An exposed phenylalanine on one of the target's helices is the landmark of this site, and the starting nanobody surrounds it with framework and loop side chains. The target is a CoA-binding protein from Ignavibacterium sp.

Target sequence: MNSKISIDSFLSKKNIAVVEVSSKGKGFGTAVFSHLKKNEFNVFGVNINGGIYENEKLYKSLTLMPEKIDAVVTVVPSVETEKVITEANELRIKDIWMQ

Starting nanobody: QVQLVESGGGLVQAGGSLRLSCAASGFTSSNAIFGWYRQAPGKEREFVAAIPSTDPKGYYADSVKGRFTISRDNAKNTVYLQMNSLKPEDTAVYYCAVLIFSFSGGLTIEAYWGQGTQVTVSS

Here is the predicted structure of the unmutated complex.
Amino acid sequence: MNSKISIDSFLSKKNIAVVEVSSKGKGFGTAVFSHLKKNEFNVFGVNINGGIYENEKLYKSLTLMPEKIDAVVTVVPSVETEKVITEANELRIKDIWMQ
Amino acid sequence: QVQLVESGGGLVQAGGSLRLSCAASGFTSSNAIFGWYRQAPGKEREFVAAIPSTDPKGYYADSVKGRFTISRDNAKNTVYLQMNSLKPEDTAVYYCAVLIFSFSGGLTIEAYWGQGTQVTVSS
Repeated sequence: MNSKISIDSFLSKKNIAVVEVSSKGKGFGTAVFSHLKKNEFNVFGVNINGGIYENEKLYKSLTLMPEKIDAVVTVVPSVETEKVITEANELRIKDIWMQ
Repeated sequence: QVQLVESGGGLVQAGGSLRLSCAASGFTSSNAIFGWYRQAPGKEREFVAAIPSTDPKGYYADSVKGRFTISRDNAKNTVYLQMNSLKPEDTAVYYCAVLIFSFSGGLTIEAYWGQGTQVTVSS
């Protein structure tokens, strides 16, 4: 019914990827991305088509991001989300939040 | 603990309007994102709309943008979904959801769901 994840206490210094963020400002993931950025987390958005949202580059995959990703937040299951989760596991990212 | 109670569902003719309400209790947080999801028979639950507790900007699925409006009343800890120009394909159980963020000692994200309210749009 309900889910919870706790990510390391020093996360303000860690890099968080959000899947997926829309270049058109749509979707729950975009709301999460914006919320975390306003709270000064270092956040990167995944969009399979790339793009830009509010002057932030969106990345097609975790490996293309300019920093090592410490945690992945996914809000909506999709084929693209499954690919990113597989990638996160291959990169040994242990903090994965899924709705 | 945390509870979400939806209301306002019902039967409406195509082209009509409904307003859903979601009363939340069991938490006091200025760091939440409220959302609406829906699930039609035989389909996956899909995102409808979201609104942060700290920002008037709503976020919408393409299928409802321009027809649905999400809003909130922080004093009542309640979120609303105004649904206009309803179509038969909007027929679904509508669920209220909340993501609660805590930044003390790191990042904690909790998700809670309501029990749902049926919306049926007849042609």

Every structure and verdict on binding here comes from computation, with no experiment behind it. Numbering is sequential along each chain, not by an antibody scheme. The landmark is target Phe28. Substitutions are always in the binder, and each mutant is built on and compared with the current lead, initially the starting nanobody.

## Mutant 1: positions 103 and 105

In CDR3, tryptophan goes in place of Phe103, which rests on target Asn39 and Phe41, and aspartate in place of Gly105, which grazes Asp8 and Ser9. The mutant comes out behind in the prediction. Trp103 adds target Leu36 and a hydrogen bond to Asn39, but Asp105 finds no partner and may be repelled by Asp8.

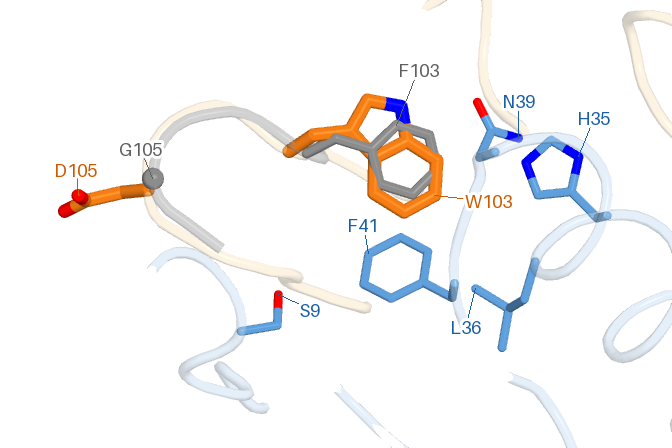
Tryptophan at 103 and aspartate at 105 near target Ser9, Asn39 and Phe41, with old side chains gray, new ones orange and target residues blue. Each close-up shows one of several predicted models, with close polar atoms joined by dashes; the description keeps to bonds found in a majority of the models.

## Mutant 2: positions 99 and 111

CDR3 takes methionine in place of both Leu99, which contacts target Phe28 and Trp97, and Ala111, whose backbone bonds to Ser3. Predicted affinity rises, and this becomes the current lead. Met99 adds target Val32 and Val75, while Met111 reaches Phe28, Val75, Trp97 and Gln99. The flexible chains probably fill hydrophobic space that was empty.

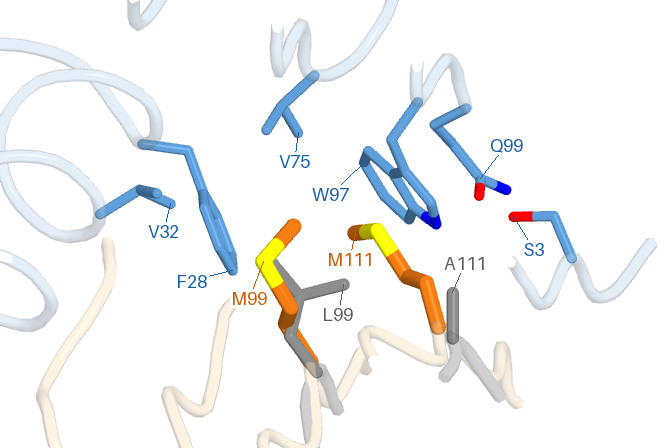
Methionines at 99 and 111 with target Phe28, Val32, Val75 and Trp97.

## Mutant 3: positions 101, 108 and 110

This mutant has tryptophan in place of Phe101, which lies against target Val32, His35 and Leu36; asparagine in place of Thr108, hydrogen-bonded to Ser6; and isoleucine in place of Glu110, salt-bridged to Lys4. It is predicted to bind far more weakly. Both polar links vanish and the binder shifts. Trp101 reaches target Val73, but its bulk may be displacing the loop.

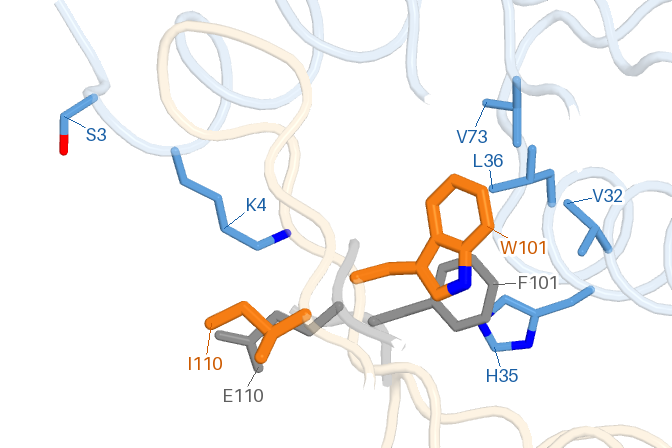
Tryptophan at 101 and isoleucine at 110 with target Lys4, Val32, His35 and Leu36.

## Mutant 4: positions 31 and 34

CDR1 receives histidine in place of Asn31, now only brushing target His35 and Asn39, and leucine in place of Phe34, at the edge of Phe28. The pair is computed to be unfavorable. His31 stays peripheral, Leu34 makes no lasting contact, and both binder methionines lose target Val75. Phe34 may support the loops from within.

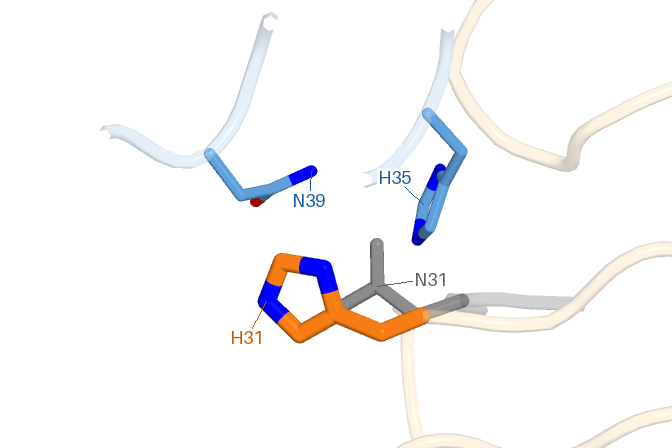
Histidine at 31 beside target His35 and Asn39.

## Mutant 5: positions 33 and 103

Proline goes in place of Ile33, which covers target Phe28, Ala31, Val32 and His35, and valine in place of Phe103, on Asn39 and Phe41. The mutant falls far behind in the prediction, with no reliable docking. Two hydrophobic contacts shrink at once, and proline may also distort CDR1.

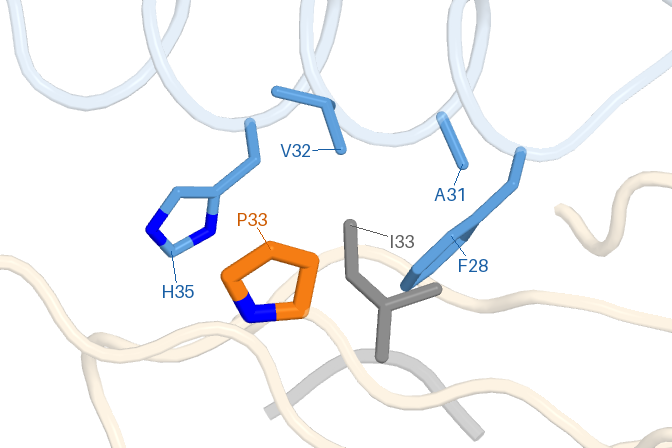
Proline at 33 with target Phe28, Ala31, Val32 and His35.

## Mutant 6: positions 103 and 108

Here isoleucine stands in place of Phe103, neighbor of target Asn39 and Phe41, and glutamine in place of Thr108, partner of Ser6. Predicted affinity falls. Ile103 keeps only Phe41, and Gln108 trades the hydrogen bond for contact with target Lys4. A branched chain may cover this patch less well than a ring.

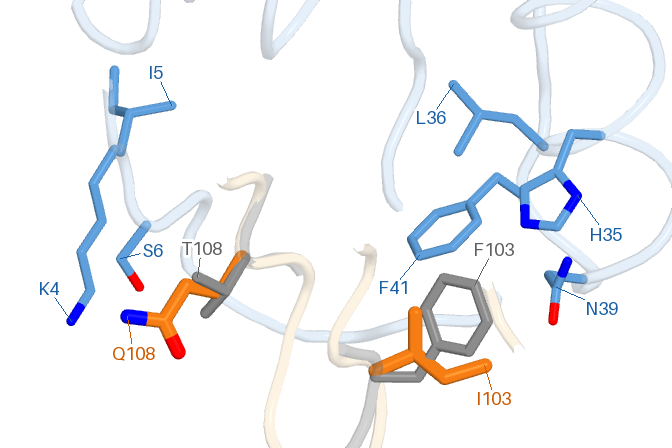
Isoleucine at 103 and glutamine at 108 with target Lys4, Ser6, Asn39 and Phe41.

## Mutant 7: positions 59 and 101

The substitutions are glutamine in place of CDR2's Tyr59, which lies on target Thr30 and Ala31, and tyrosine in place of Phe101, on Val32, His35 and Leu36. They are computed to be strongly unfavorable. The binder moves, Gln59 merely skims the target's loop, and Tyr101 retains only His35. Losing one ring and adding a hydroxyl to a greasy contact could each loosen the hold on the helix.

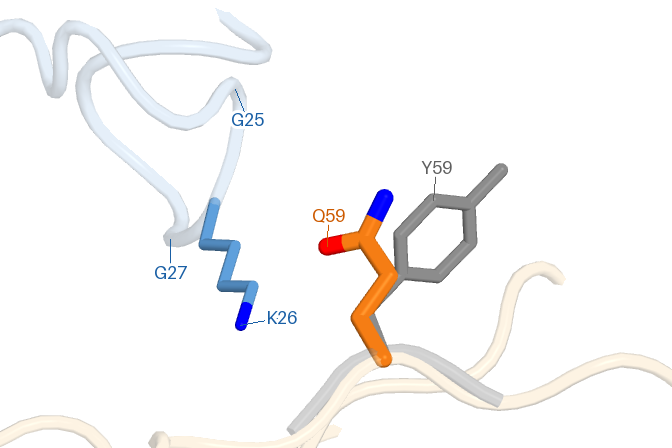
Glutamine at 59 near target Gly25, Lys26 and Gly27, with the old binder laid onto the new pose.

## Mutant 8: positions 31 and 54

Threonine goes in place of Asn31 and leucine in place of Thr54, both on the fringe of target His35. The mutant is predicted to bind more weakly. Neither new residue gains a grip, and the binder methionines lose target Val75. The local contacts do not explain this.

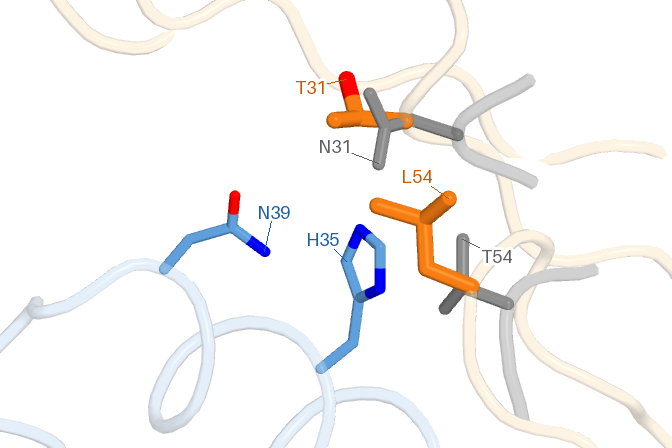
Threonine at 31 and leucine at 54 near target His35 and Asn39.

## Mutant 9: positions 52, 106 and 109

This mutant carries glutamate in place of CDR2's Pro52, which has no stable contact; asparagine in place of Gly106, close to target Ser9 and Phe10; and leucine in place of Ile109, which touches Val73 and Trp97 and bonds to the Ile5 backbone. It comes out ahead in the prediction and is the new current lead. Glu52 hydrogen-bonds to target Ser34 and His35 and forms a salt bridge with Lys38. Asn106 meets Asp8, and Leu109 keeps the packing but loses the Ile5 bond. The glutamate's network is the likeliest gain, though it is not isolated.

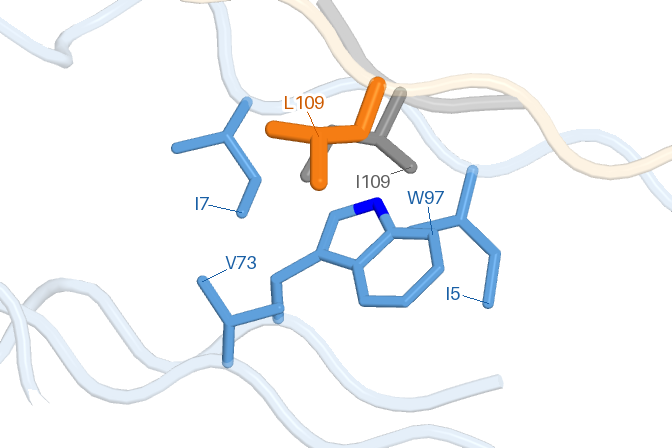
Leucine at 109 with target Ile5, Ile7, Val73 and Trp97.

## Mutant 10: positions 52 and 108

Proline returns in place of Glu52, which links target Ser34, His35 and Lys38, with serine in place of Thr108, resting on Ser6. Predicted affinity drops. Pro52 holds nothing and Ser108 hardly reaches the target, consistent with a useful role for the glutamate.

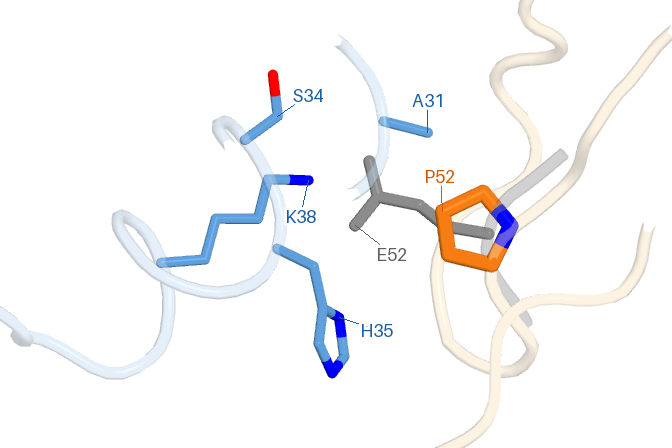
Proline at 52 with target Ser34, His35 and Lys38.

## Mutant 11: positions 34, 107 and 109

Leucine goes in place of Phe34, bordering target Phe28; methionine in place of Leu107, on Leu36 and Phe41; and phenylalanine in place of Leu109, on Val73 and Trp97. The mutant is predicted to bind less tightly. Leu34 sits out of contact, Met107 swaps Leu36 for Ile16, and Phe109 picks up Leu36 but loses a backbone bond to Trp97. Binder Met99 and Met111 also leave Trp97, suggesting crowding.

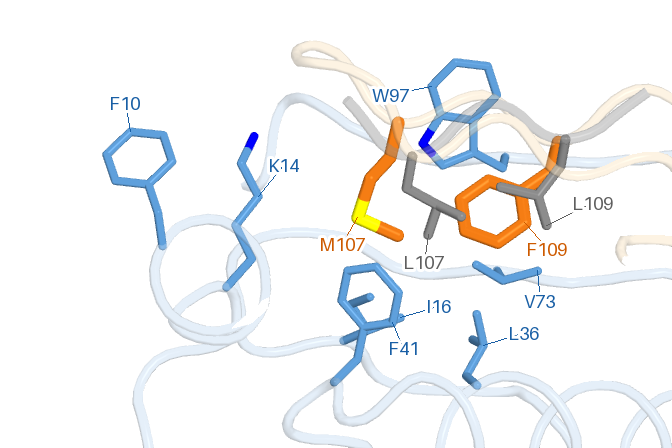
Phenylalanine at 109 and methionine at 107 with target Ile16, Leu36, Phe41 and Trp97.

## Mutant 12: positions 32 and 106

The binder takes tyrosine in place of Ala32, at the margin of target His35, and glycine in place of Asn106, against Asp8. The change is computed to be favorable and carries forward as the current lead. Neither new residue makes much contact, although binder Asn31 now settles on His35. The benefit may lie in loop shape, which the contacts cannot establish.

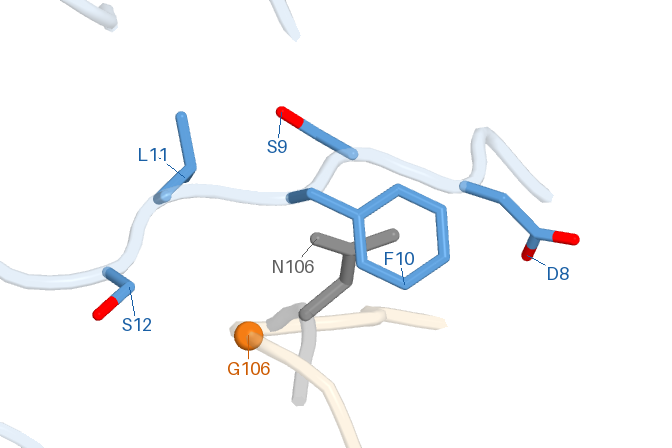
Glycine at 106 near target Asp8, Ser9 and Leu11.

## Mutant 13: positions 35 and 52

Aspartate goes in place of Gly35, just beside target Phe28, and proline in place of Glu52, bound to Ser34, His35 and Lys38. Predicted affinity falls sharply. The glutamate's network disappears, and Asp35 presses a charge against Phe28, where shedding water is probably costly.

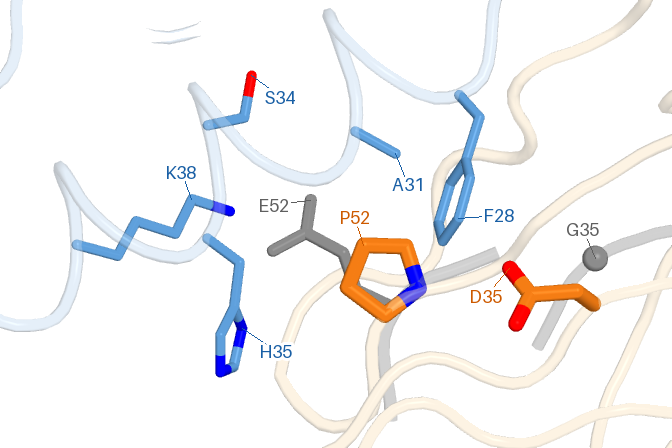
Proline at 52 and aspartate at 35 with target Phe28, Ser34, His35 and Lys38.

## Mutant 14: positions 33 and 108

This mutant puts asparagine in place of Ile33, on target Phe28, Ala31 and Val32, and arginine in place of Thr108, now without a steady partner. It comes out behind in the prediction. Arg108 is also unpaired. Asn33 bonds to the Ala31 backbone but loses Val32, probably a poor exchange on a nonpolar surface.

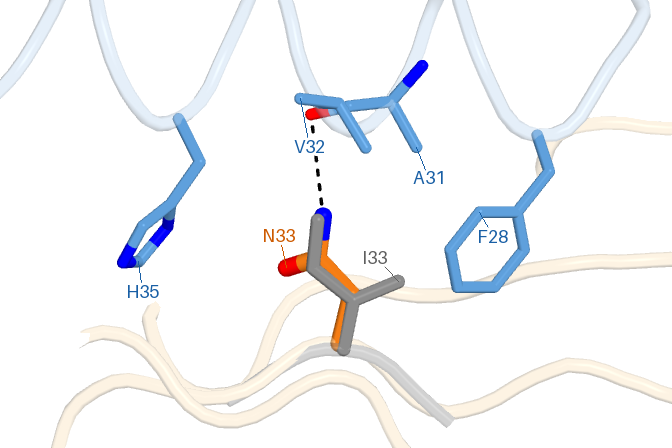
Asparagine at 33 with target Phe28, Ala31 and Val32.

## Mutant 15: positions 33 and 108

Next comes leucine in place of Ile33, over target Phe28, Ala31 and Val32, with asparagine in place of the unpartnered Thr108. Weaker binding is predicted. Leu33 keeps those contacts and adds His35, while Asn108 skims Lys4 and Ile5. Contacts offer no explanation, but both substitutions remove a beta-branched residue, which might matter for backbone shape.

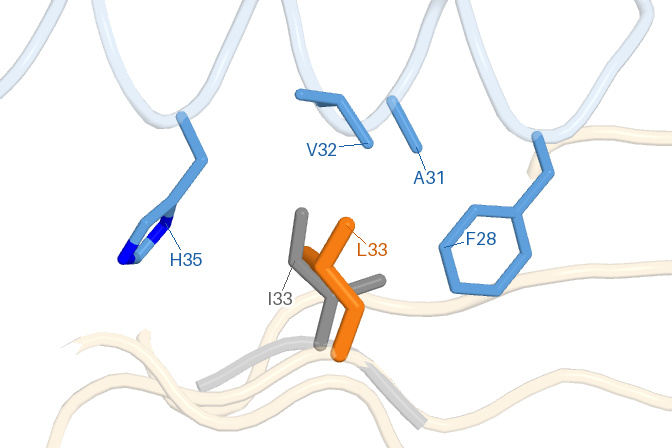
Leucine at 33 with target Phe28, Ala31, Val32 and His35.

## Mutant 16: positions 33, 52 and 53

Tyrosine goes in place of Ile33, on target Phe28, Ala31 and Val32; aspartate in place of Glu52, which reaches Ser34, His35 and Lys38; and asparagine in place of Ser53, near His35. The set is computed to be highly unfavorable, and no dependable complex emerges. Tyrosine may be too large and aspartate too short.

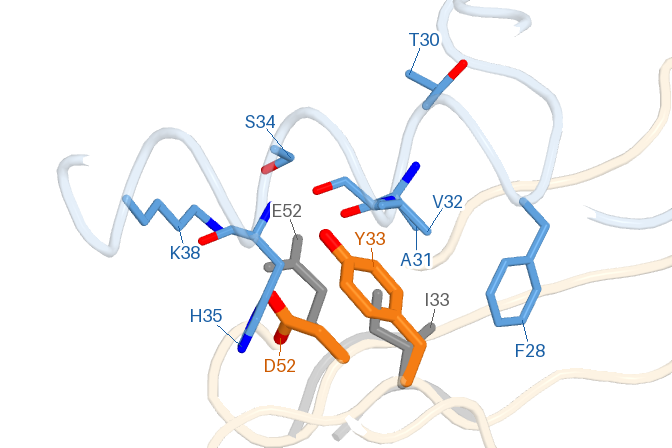
Tyrosine at 33 and aspartate at 52, laid onto the earlier design's pose, with target Phe28, His35 and Lys38.

## Mutant 17: positions 103 and 107

CDR3 gets asparagine in place of Phe103, on target Asn39 and Phe41, and phenylalanine in place of Leu107, on Leu36 and Phe41. The mutant trails in the prediction. Phe107 keeps those neighbors and adds packing and a backbone bond with target Ile7, but Asn103 lets go entirely. The missing ring at 103 is the likelier cost.

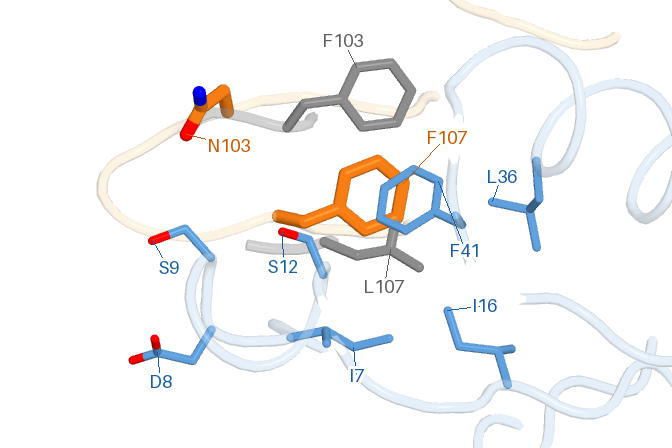
Phenylalanine at 107 and asparagine at 103 with target Ile7, Leu36 and Phe41.

## Mutant 18: positions 31 and 52

Serine stands in place of Asn31, which touches and hydrogen-bonds to target His35, and proline in place of Glu52, tied to Ser34, His35 and Lys38. Much weaker binding is predicted. Ser31 preserves the hydrogen bond while Pro52 only grazes His35, again pointing to the lost glutamate.

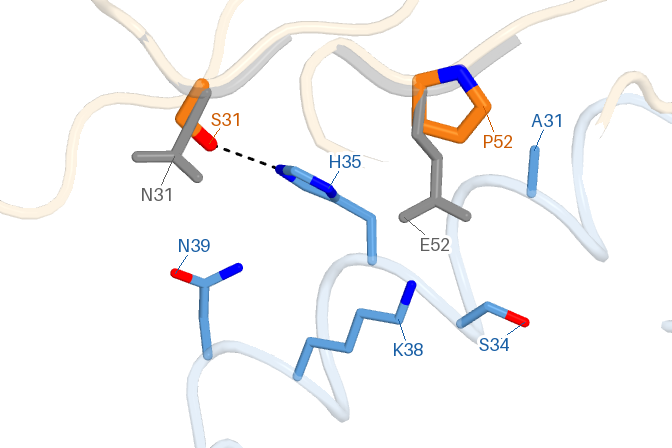
Proline at 52 and serine at 31 with target Ser34, His35 and Lys38.

## Mutant 19: positions 55, 107 and 109

Glutamine goes in place of Asp55, salt-bridged to target Lys38; proline in place of Leu107, on Leu36 and Phe41; and lysine in place of Leu109, on Val73 and Trp97. Predicted affinity falls steeply. The binder shifts, Gln55 touches Lys38 without a salt bridge, Pro107 moves to Ile16 and Trp97, and Lys109 loses Val73. Proline probably disturbs the loop, and a charge suits this hydrophobic patch poorly.

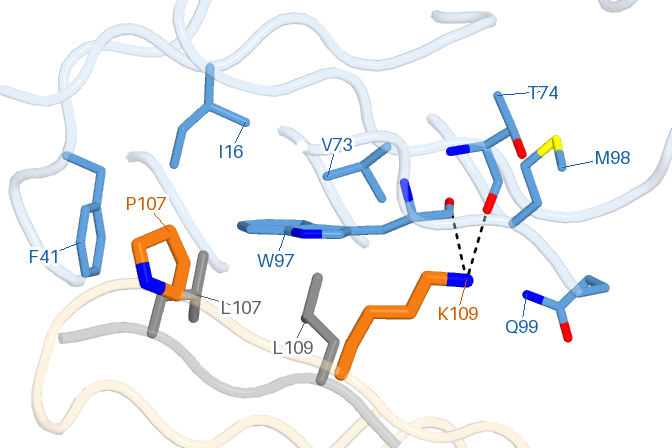
Proline at 107 and lysine at 109 with target Ile16, Phe41, Val73 and Trp97.

## What this target wants

The best design is mutant 12, far ahead of the start in the prediction and with a confidently modelled interface. It carries Tyr32, Glu52, Met99, Leu109 and Met111.

Final sequence: QVQLVESGGGLVQAGGSLRLSCAASGFTSSNYIFGWYRQAPGKEREFVAAIESTDPKGYYADSVKGRFTISRDNAKNTVYLQMNSLKPEDTAVYYCAVMIFSFSGGLTLEMYWGQGTQVTVSS

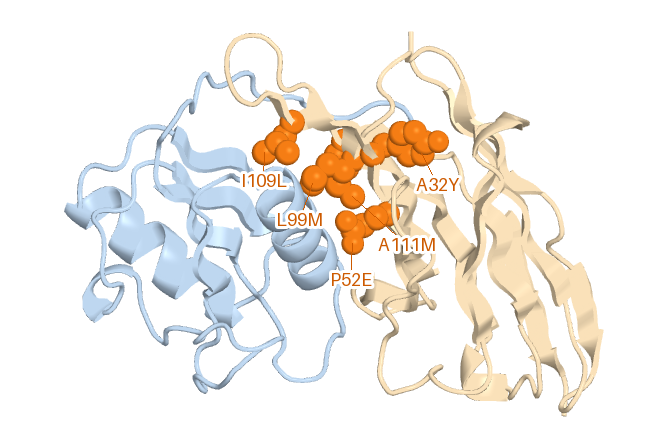
The whole final complex, with the target pale blue, the binder pale orange and side chains that differ from the start as orange spheres.

Because every mutant combines substitutions, preferences at single positions remain inferences. The predictions favor a hydrophobic center, with binder Ile33, Tyr37, Phe47 and flexible methionines at 99 and 111 around target Phe28, the methionines extending to Trp97. They favor phenylalanines at binder positions 101 and 103 and leucines at 107 and 109, covering target Val32, Leu36, Phe41 and Val73, with binder Tyr59 on Thr30 and Ala31.

At the polar rim, they favor acids at binder positions 52 and 55 facing target Lys38, with glutamate long enough to reach Ser34 and His35 too. They disfavor charged or polar groups on the hydrophobic center, extra bulk at 33, 101 or 109, proline at 33, 52 or 107, and giving up the ring at 103.